The target is the Plasmodium 40S ribosomal protein S12.

Target sequence: MIFMASYPFIFIMVIKNAHVHDGLKIGIREVIKSIESQEAKVCFLSDVCSEPAYKKLITTLCAEKNIPLFMVQNDSKDLGHWAGLFKLDNEGNARKIIGASSVAVVDFGEDSAEKDFLLSQNQTVTA

Starting nanobody, numbered sequentially rather than by an antibody scheme: EVQLVESGGGTVQPGGSLRLSCEVSGTISSINDMGWDRQAPGKQRELVATILSDGSTKYADSVKGRFAISRDKDKNTVYLEMNNLKPEDTAVYYCDVFYRVPGDPAIYYSWGQGTQVTVSS

Predicted starting complex, target first:
């Protein structure tokens, strides 16, 4: 495990690695579909930006499908801005950050210590 | 509502000591890992120290032997004892917490607004 990475950086790297590998579902509709189809391996939800009804729905679905859900608090930015997820224009140039209250990883891309660290948090309820 | 309350920052001379505290308050069913990271002007945010759910600790190489992380599970509080402080330790220090709340299977991740540590003569 690489100890030089900050915790926010760990989240950002996992999300960006999935995104560049085309393994990231972005936005509430795509996230829900990926949970229902069991493609999602881990889900992220911004507590600041999410509608309460969507939070409850995604939380319930992740629990039913045994998919880890991370609720990110204490930042004013949505997950797209936080992780630098870019919308491309017609010429393929980065133009605008994709705003999103929720993302789901269906393919992590490259193995990483950041991935391993995040998934280890799902093992956390011990007596 | 879960809240993080950071304290203990300030200005100190080289060689000095400070103790940072971060109390996690609110309705919580469990706390996983806790830690501290920091960001100096013009530098990337970096992990300083973490205390894992099993009680094991990890430190950045730059602070080993000088900083000590500990937690009080009864108070949901993490501490950072900083000794032999150097100008290079000047940064905003952020408390980080992974936790769960009752009735919610999600893993919550929060960090504080930070506390300034300044090491100067």
């Amino acid at each position: 495990m690489i100890f030089m990475a900050s915790y926010p950086f760990i989240f950002i790297m996992v999300i960006k690695n999935a995104h560049v590998h085309d393994g990231l579902k972005i936005g509430i509709r795509e996230v829900i579909k990926s949970i229902e189809s069991q493609e999602a391996k881990v889900c992220f939800l911004s507590d600041v930006c999410s509608e309460p009804a969507y939070k409850k729905l995604i939380t319930t679905l992740c629990a039913e499908k045994n998919i880890p859900l991370f609720m990110v608090q204490n930042d004013s930015k949505d997950l797209g801005h936080w992780a630098g997820l870019f919308k491309l224009d017609n010429e393929g140039n980065a133009r605008k950050i994709i705003g999103a209250s929720s993302v789901a990883v269906v393919d992590f891309g490259e193995d990483s210590a950041e991935k391993d660290f995040l998934l280890s948090q799902n093992q956390t309820v011990t007596a | 509502e879960v809240q993080l309350v950071e304290s203990g920052g300030g200005t100190v001379q080289p060689g000095g000591s400070l103790r940072l505290s971060c109390e996690v308050s609110g309705t919580i069913s469990s706390i996983n890992d806790m830690g501290w990271d920091r960001q100096a002007p013009g530098k990337q945010r970096e992990l300083v120290a973490t205390i894992l759910s099993d009680g094991s600790t990890k430190y950045a190489d730059s602070v080993k032997g000088r900083f000590a992380i500990s937690r009080d599970k009864d108070k949901n509080t993490v501490y950072l004892e900083m000794n032999n402080l150097k100008p290079e330790d000047t940064a905003v220090y952020y408390c980080d917490v992974f936790y769960r709340v009752p009735g919610d299977p999600a893993i919550y991740y929060s960090w504080g607004q930070g506390t300034q540590v300044t090491v100067s003569s």

All structures and outcomes here are computed, so "better" and "poorer" describe predictions, not measured affinities.

## Variant 1: Pro105Ile

Pro105Ile, in the binder's CDR3, gives a poorer predicted binder than the starting design, which remains the incumbent. Proline rests against Thr59 and Ala63 of a target helix, whereas isoleucine reaches only Ala63. The branched side chain may fit this surface less well.

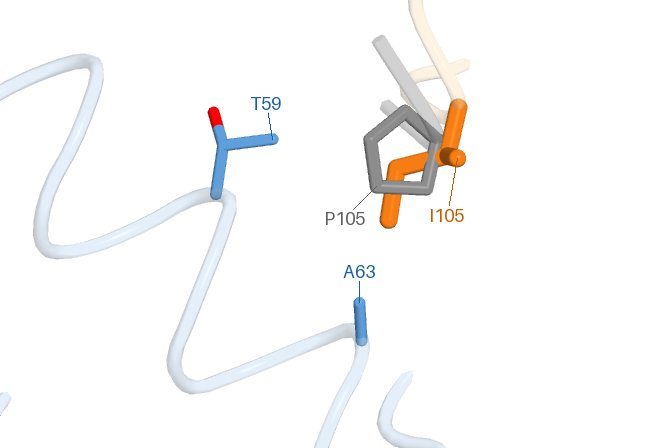
Pro105Ile beside target Thr59 and Ala63, with the old side chain gray, the new one orange and target residues blue. Here and below, any dashes link polar atoms that lie close in one sampled model; a bond that most other predictions lack is treated as absent in the text.

## Variant 2: Lys58Tyr, Arg100Thr, Tyr109Ala

With Lys58Tyr in CDR2 and Arg100Thr and Tyr109Ala in CDR3, predicted affinity falls sharply, and the incumbent stays. No reliable binding pose emerges. In the incumbent, Lys58 has no steady contact and Arg100 touches target Val125, while Tyr109 packs against target Tyr7 and Phe11 and forms backbone hydrogen bonds with Met71 and Gln73. Losing that ring is a plausible cause, although the substitutions cannot be separated.

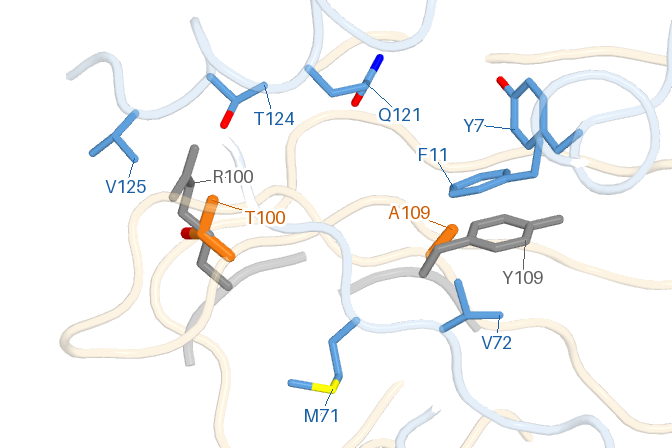
Tyr109Ala and Arg100Thr, laid onto the incumbent's pose near target Tyr7, Phe11, Met71 and Val125.

## Variant 3: Leu52Ser, Ser53Asp, Ser110Leu

Combining Leu52Ser and Ser53Asp in CDR2 with Ser110Leu in CDR3 strengthens the modelled interaction, and this variant becomes the incumbent. Position 52 has no steady contact before or after, but Asp53 newly reaches target Val125, as does binder Asn32. Leu110 packs against target Gln73, to which serine formed a hydrogen bond. Binder Tyr99 also loses its bond to Gln73, and Thr50 trades its bond to target Tyr7 for packing. Added surface contact may outweigh the lost polar bonds, but no single substitution can be credited.

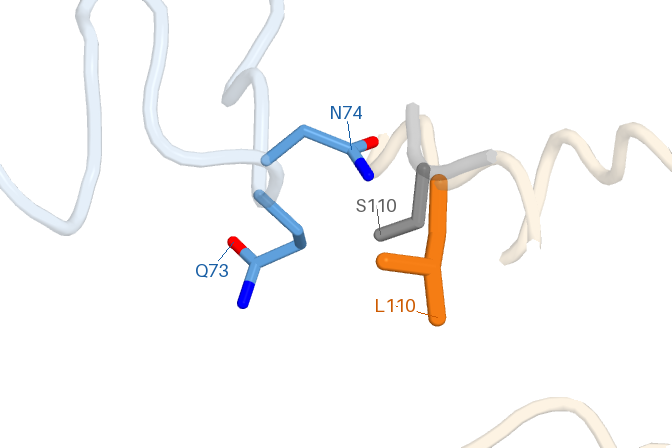
Ser110Leu beside target Gln73 and Asn74.

## Variant 4: Ile107Phe, Leu110Thr

The CDR3 pair Ile107Phe and Leu110Thr is predicted to bind far worse and is dropped. Its placement on the target is uncertain. The incumbent's Ile107 pairs through its backbone with Leu69 and Met71 of a target strand, and its side chain lies against Phe70, Gln121 and Asn122. A rigid ring may not fit there, though replacing the leucine that covers target Gln73 could also contribute.

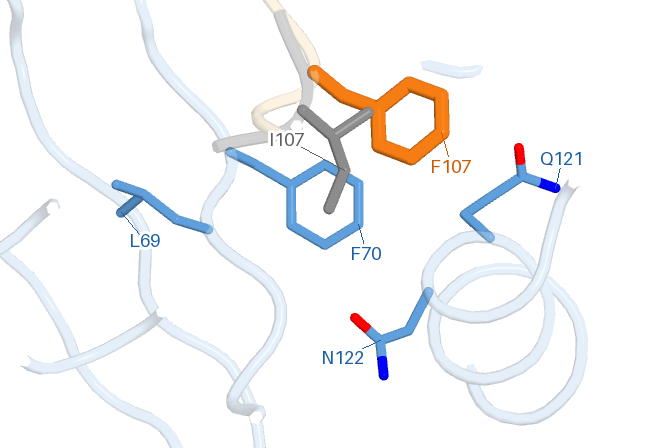
Ile107Phe among target Leu69, Phe70, Gln121 and Asn122.

## Variant 5: Thr50Ile, Phe98Leu, Leu110Glu

Thr50Ile in CDR2, with Phe98Leu and Leu110Glu in CDR3, yields a much poorer predicted binder, so the incumbent is kept. The model finds no convincing pose. Before the change, Thr50 touches target Tyr7, Leu110 touches Gln73, and Phe98 sits among Tyr7, Phe11, Phe70, Phe117, Leu118 and Gln121. Leucine may underfill this largely aromatic cluster, but its effect is not isolated.

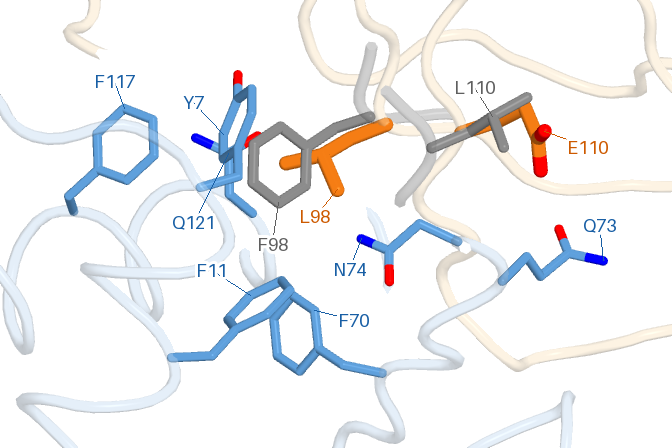
Phe98Leu and Leu110Glu with target Tyr7, Phe11, Phe70, Gln73 and Phe117.

## Variant 6: Ala106Trp

Ala106Trp in CDR3 lowers predicted affinity steeply and is not retained. Tryptophan keeps alanine's contacts with target Leu69 and Met71 and adds Thr59. However, binder Pro105 loses target Thr59, Tyr109 loses Pro8, and Asn32 loses Val125. The bulky ring appears to gain its contact by unsettling the rest of the interface.

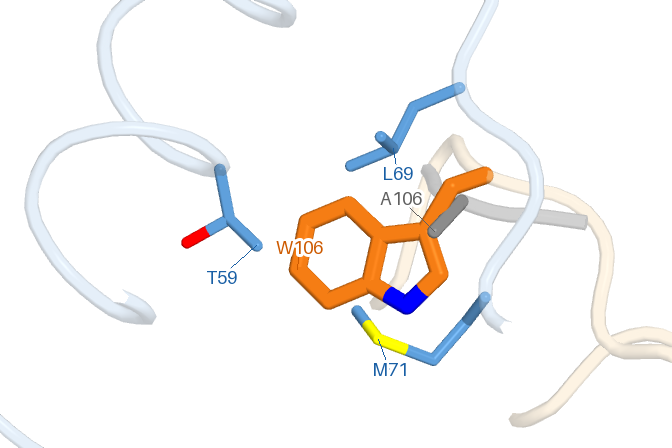
Ala106Trp against target Thr59, Leu69 and Met71.

## Variant 7: Asp53Gly, Ala106Lys, Tyr108Phe

When Asp53Gly in CDR2 accompanies Ala106Lys and Tyr108Phe in CDR3, the modelled interaction gets much weaker, leaving the incumbent in place. No dependable pose is obtained. Glycine removes the side chain that touched target Val125, and phenylalanine removes the hydroxyl from a ring lying on Met71 and Gln73. Lysine puts a long, charged side chain where alanine met nonpolar Leu69 and Met71, which is perhaps the likeliest liability of the three.

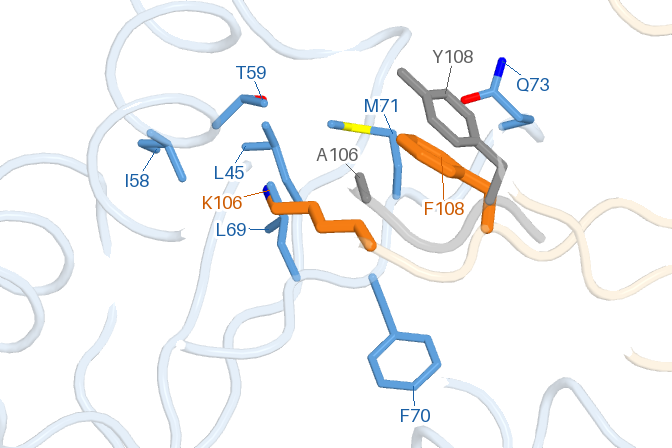
Ala106Lys and Tyr108Phe, laid onto the incumbent's pose near target Thr59, Leu69, Met71 and Gln73.

## Variant 8: Ile31Asn

The CDR1 substitution Ile31Asn is predicted to bind worse than the incumbent and is discarded. Isoleucine only grazes target Val125, whereas asparagine packs against it and hydrogen-bonds to the Thr124 backbone. Binder Tyr99 and Trp111 also gain contacts. Yet neighbouring Asn32 loses its bond to the target's Gln121 backbone and its contact with Val125, and Asp33 stops packing on Gln121. Those losses may outweigh the gains.

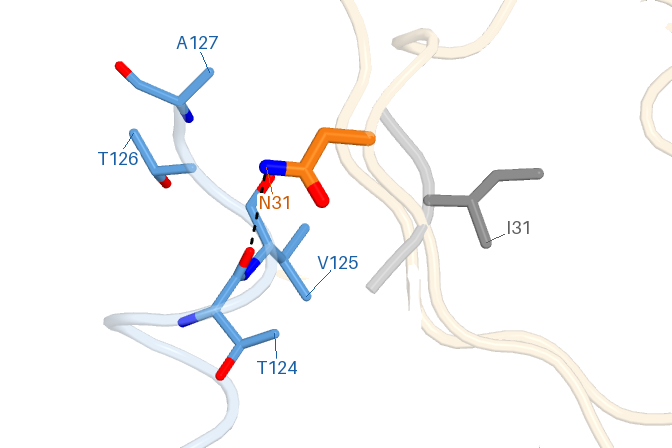
Ile31Asn beside target Thr124, Val125, Thr126 and Ala127.

## Variant 9: Ser30Gly

Ser30Gly in CDR1 leaves predicted affinity about the same, and the incumbent stands. Serine packs against target Val125, which glycine merely brushes. This contact near the target's C-terminus seems to contribute little.

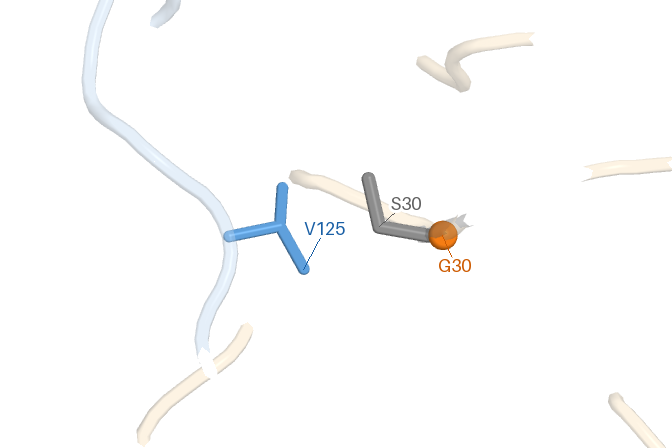
Ser30Gly beside target Val125.

## Variant 10: Met34Phe, Pro105Trp

Met34Phe in CDR1 and Pro105Trp in CDR3 together make a better predicted binder, which takes over as the incumbent. Either residue at position 34 makes only marginal contact with target Tyr7. At 105, proline touches just Thr59, whereas tryptophan spreads across target Cys62, Ala63, Asn66 and Ile67 and hydrogen-bonds to the Ile67 backbone. Unlike the isoleucine tried earlier, the indole offers both a broad face and a hydrogen-bond donor. It is the likelier source of the gain, though it is not tested alone.

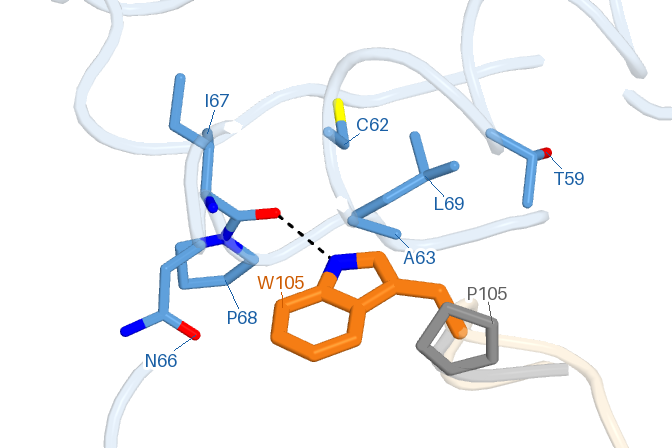
Pro105Trp with target Thr59, Cys62, Ala63, Asn66 and Ile67.

## Variant 11: Trp105Pro, Tyr109Leu

Predicted affinity falls with the CDR3 substitutions Trp105Pro and Tyr109Leu, and neither is carried forward. Proline returns to target Thr59 and Ala63, giving up tryptophan's wider footprint and hydrogen bond. Leu109 preserves the backbone pairing and the contacts with target Tyr7 and Phe11, but loses Pro8. Binder Asp33 and Arg100 gain contacts that apparently do not compensate. The result fits a preference for large rings at either position, or both.

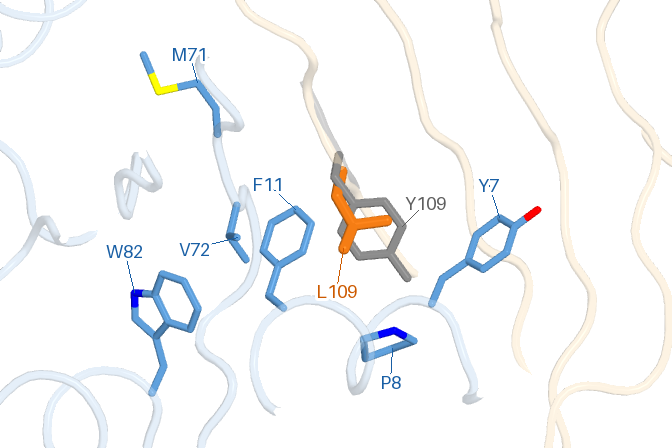
Tyr109Leu among target Tyr7, Pro8, Phe11, Met71 and Val72.

## Variant 12: Phe34Val, Asp96Trp

Phe34Val in CDR1 plus Asp96Trp at the base of CDR3 weakens the modelled interaction, so the incumbent is unchanged. Phe34 skims target Tyr7 and Asp96 packs against it, but neither replacement makes steady target contact. Binder Leu47 and Thr50 also lose Tyr7, while Arg100 gains Val125. Disrupted packing around Tyr7 is a reasonable explanation, whichever substitution causes it.

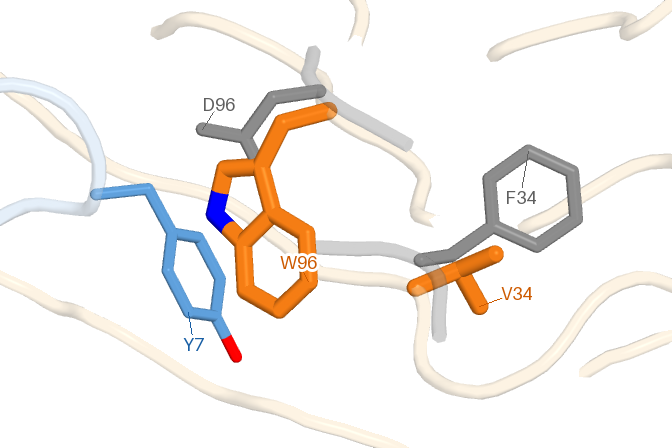
Asp96Trp and Phe34Val near target Tyr7.

## Variant 13: Asn32Tyr, Tyr109Met

A variant carrying Asn32Tyr in CDR1 and Tyr109Met in CDR3 is a poorer predicted binder and is set aside. Methionine keeps tyrosine's packing and backbone bonds and adds target Val72. Tyr32, however, has no steady contact, whereas asparagine bonded to the target's Gln121 backbone and touched Val125. Binder Asp33 loses its bond to Gln121 too, and Leu47 and Thr50 lose target Tyr7. The contacts point toward position 32 without clearing Met109.

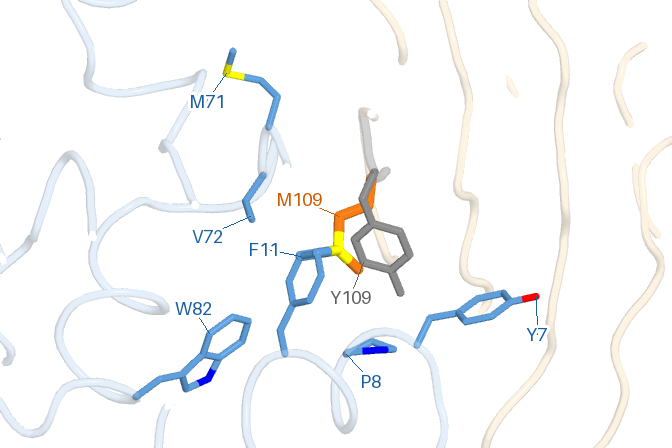
Tyr109Met among target Tyr7, Pro8, Phe11, Met71 and Val72.

## Variant 14: Ala106Trp

Ala106Trp, now made next to Trp105, is predicted to bind worse, and the incumbent keeps its alanine. The ring again adds target Thr59 to Leu69 and Met71. Binder Trp105 gains Thr59, Leu69 and Val125 but leaves Asn66, while the hydrogen bonds from binder Asn32 to target Gln121 and from Arg100 to Asn122 disappear. In both backgrounds, bulk at 106 seems to disturb contacts elsewhere.

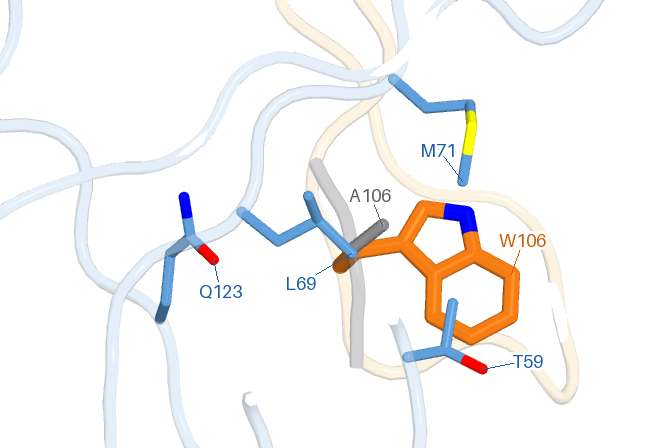
Ala106Trp with target Thr59, Leu69, Met71 and Gln123.

## Variant 15: Phe98Val, Tyr99Asn, Ala106Leu

Under Phe98Val, Tyr99Asn and Ala106Leu, all in CDR3, predicted affinity drops heavily, and the incumbent remains. The binder has no well-defined pose. Tyr99 had only slight contact with target Gln73, so the stronger suspects are the loss of Phe98 from the aromatic cluster and the added bulk against target Leu69 and Met71. Both echo earlier variants, but neither is isolated here.

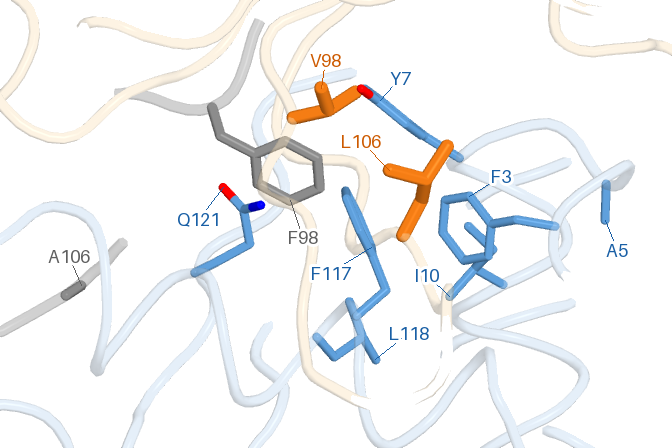
Phe98Val and Ala106Leu, laid onto the incumbent's pose, with target Tyr7, Ile10, Phe117, Leu118 and Gln121.

## Variant 16: Gly35Arg

With Gly35Arg in CDR1, the modelled interaction gets stronger, and the variant becomes the incumbent. Glycine grazes target Tyr7, while arginine lightly touches Ile10, Glu114 and Phe117, and the pose shifts. Binder Asp37 gains a hydrogen bond to the target's Phe9 backbone, and Asn32 bonds to the Gln121 side chain instead of its backbone. Asp33 exchanges its Gln121 bond for packing on Phe117, and Leu47 leaves Tyr7. Arginine's charge may suit nearby Glu114, but its own contacts are too slight to explain the gain, which may come from the repositioning.

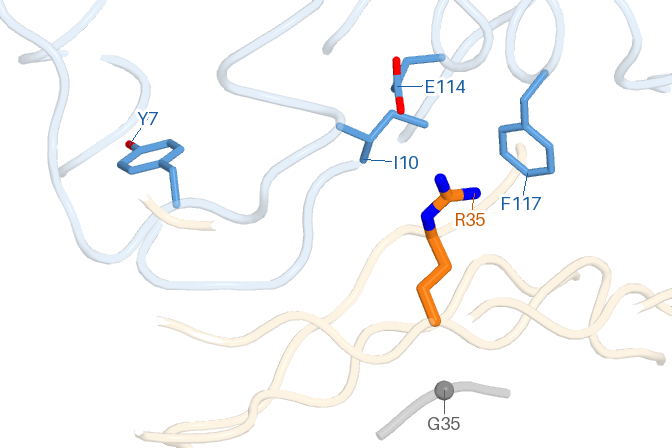
Gly35Arg near target Tyr7, Ile10, Glu114 and Phe117.

## Final design and target preferences

Variant 16 is the best design overall, a far better predicted binder than the start, with a confidently modelled interface. It carries Met34Phe, Gly35Arg, Leu52Ser, Ser53Asp, Pro105Trp and Ser110Leu.

Final sequence: EVQLVESGGGTVQPGGSLRLSCEVSGTISSINDFRWDRQAPGKQRELVATISDDGSTKYADSVKGRFAISRDKDKNTVYLEMNNLKPEDTAVYYCDVFYRVPGDWAIYYLWGQGTQVTVSS

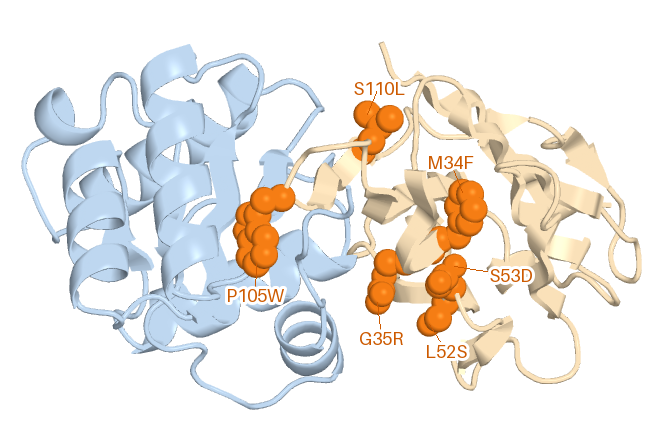
The final complex, with the target pale blue, the binder pale orange and side chains that differ from the start as orange spheres.

The predictions favor a CDR3 that runs along the target's strand, with binder Ile107 and Tyr109 bonding through their backbones to Leu69, Met71 and Gln73. Around this pairing, they favor aromatic residues at 98, against target Ile10, Phe70, Phe117 and Leu118, and at 109, against Pro8, Ile10 and Phe11. Position 105 appears to suit a broad tryptophan over target Cys62 and Ala63, whereas 106 suits a small alanine and 110 accommodates leucine against Gln73.

Outside CDR3, the models favor arginine at 35 and a compact polar residue at 32 that bonds to target Gln121. Binder framework residues Asp37, Arg45, Leu47 and Trp111 hold the target's N-terminal segment.

The clearest thing to avoid is bulk at 106. Shrinking Phe98 or Tyr109, or enlarging Ile107 or Asn32, also looks unfavorable, although that evidence comes only from combined substitutions. A new local contact, as at 31 or 106, is not expected to help when it costs established contacts with the target's Gln121 region or elsewhere.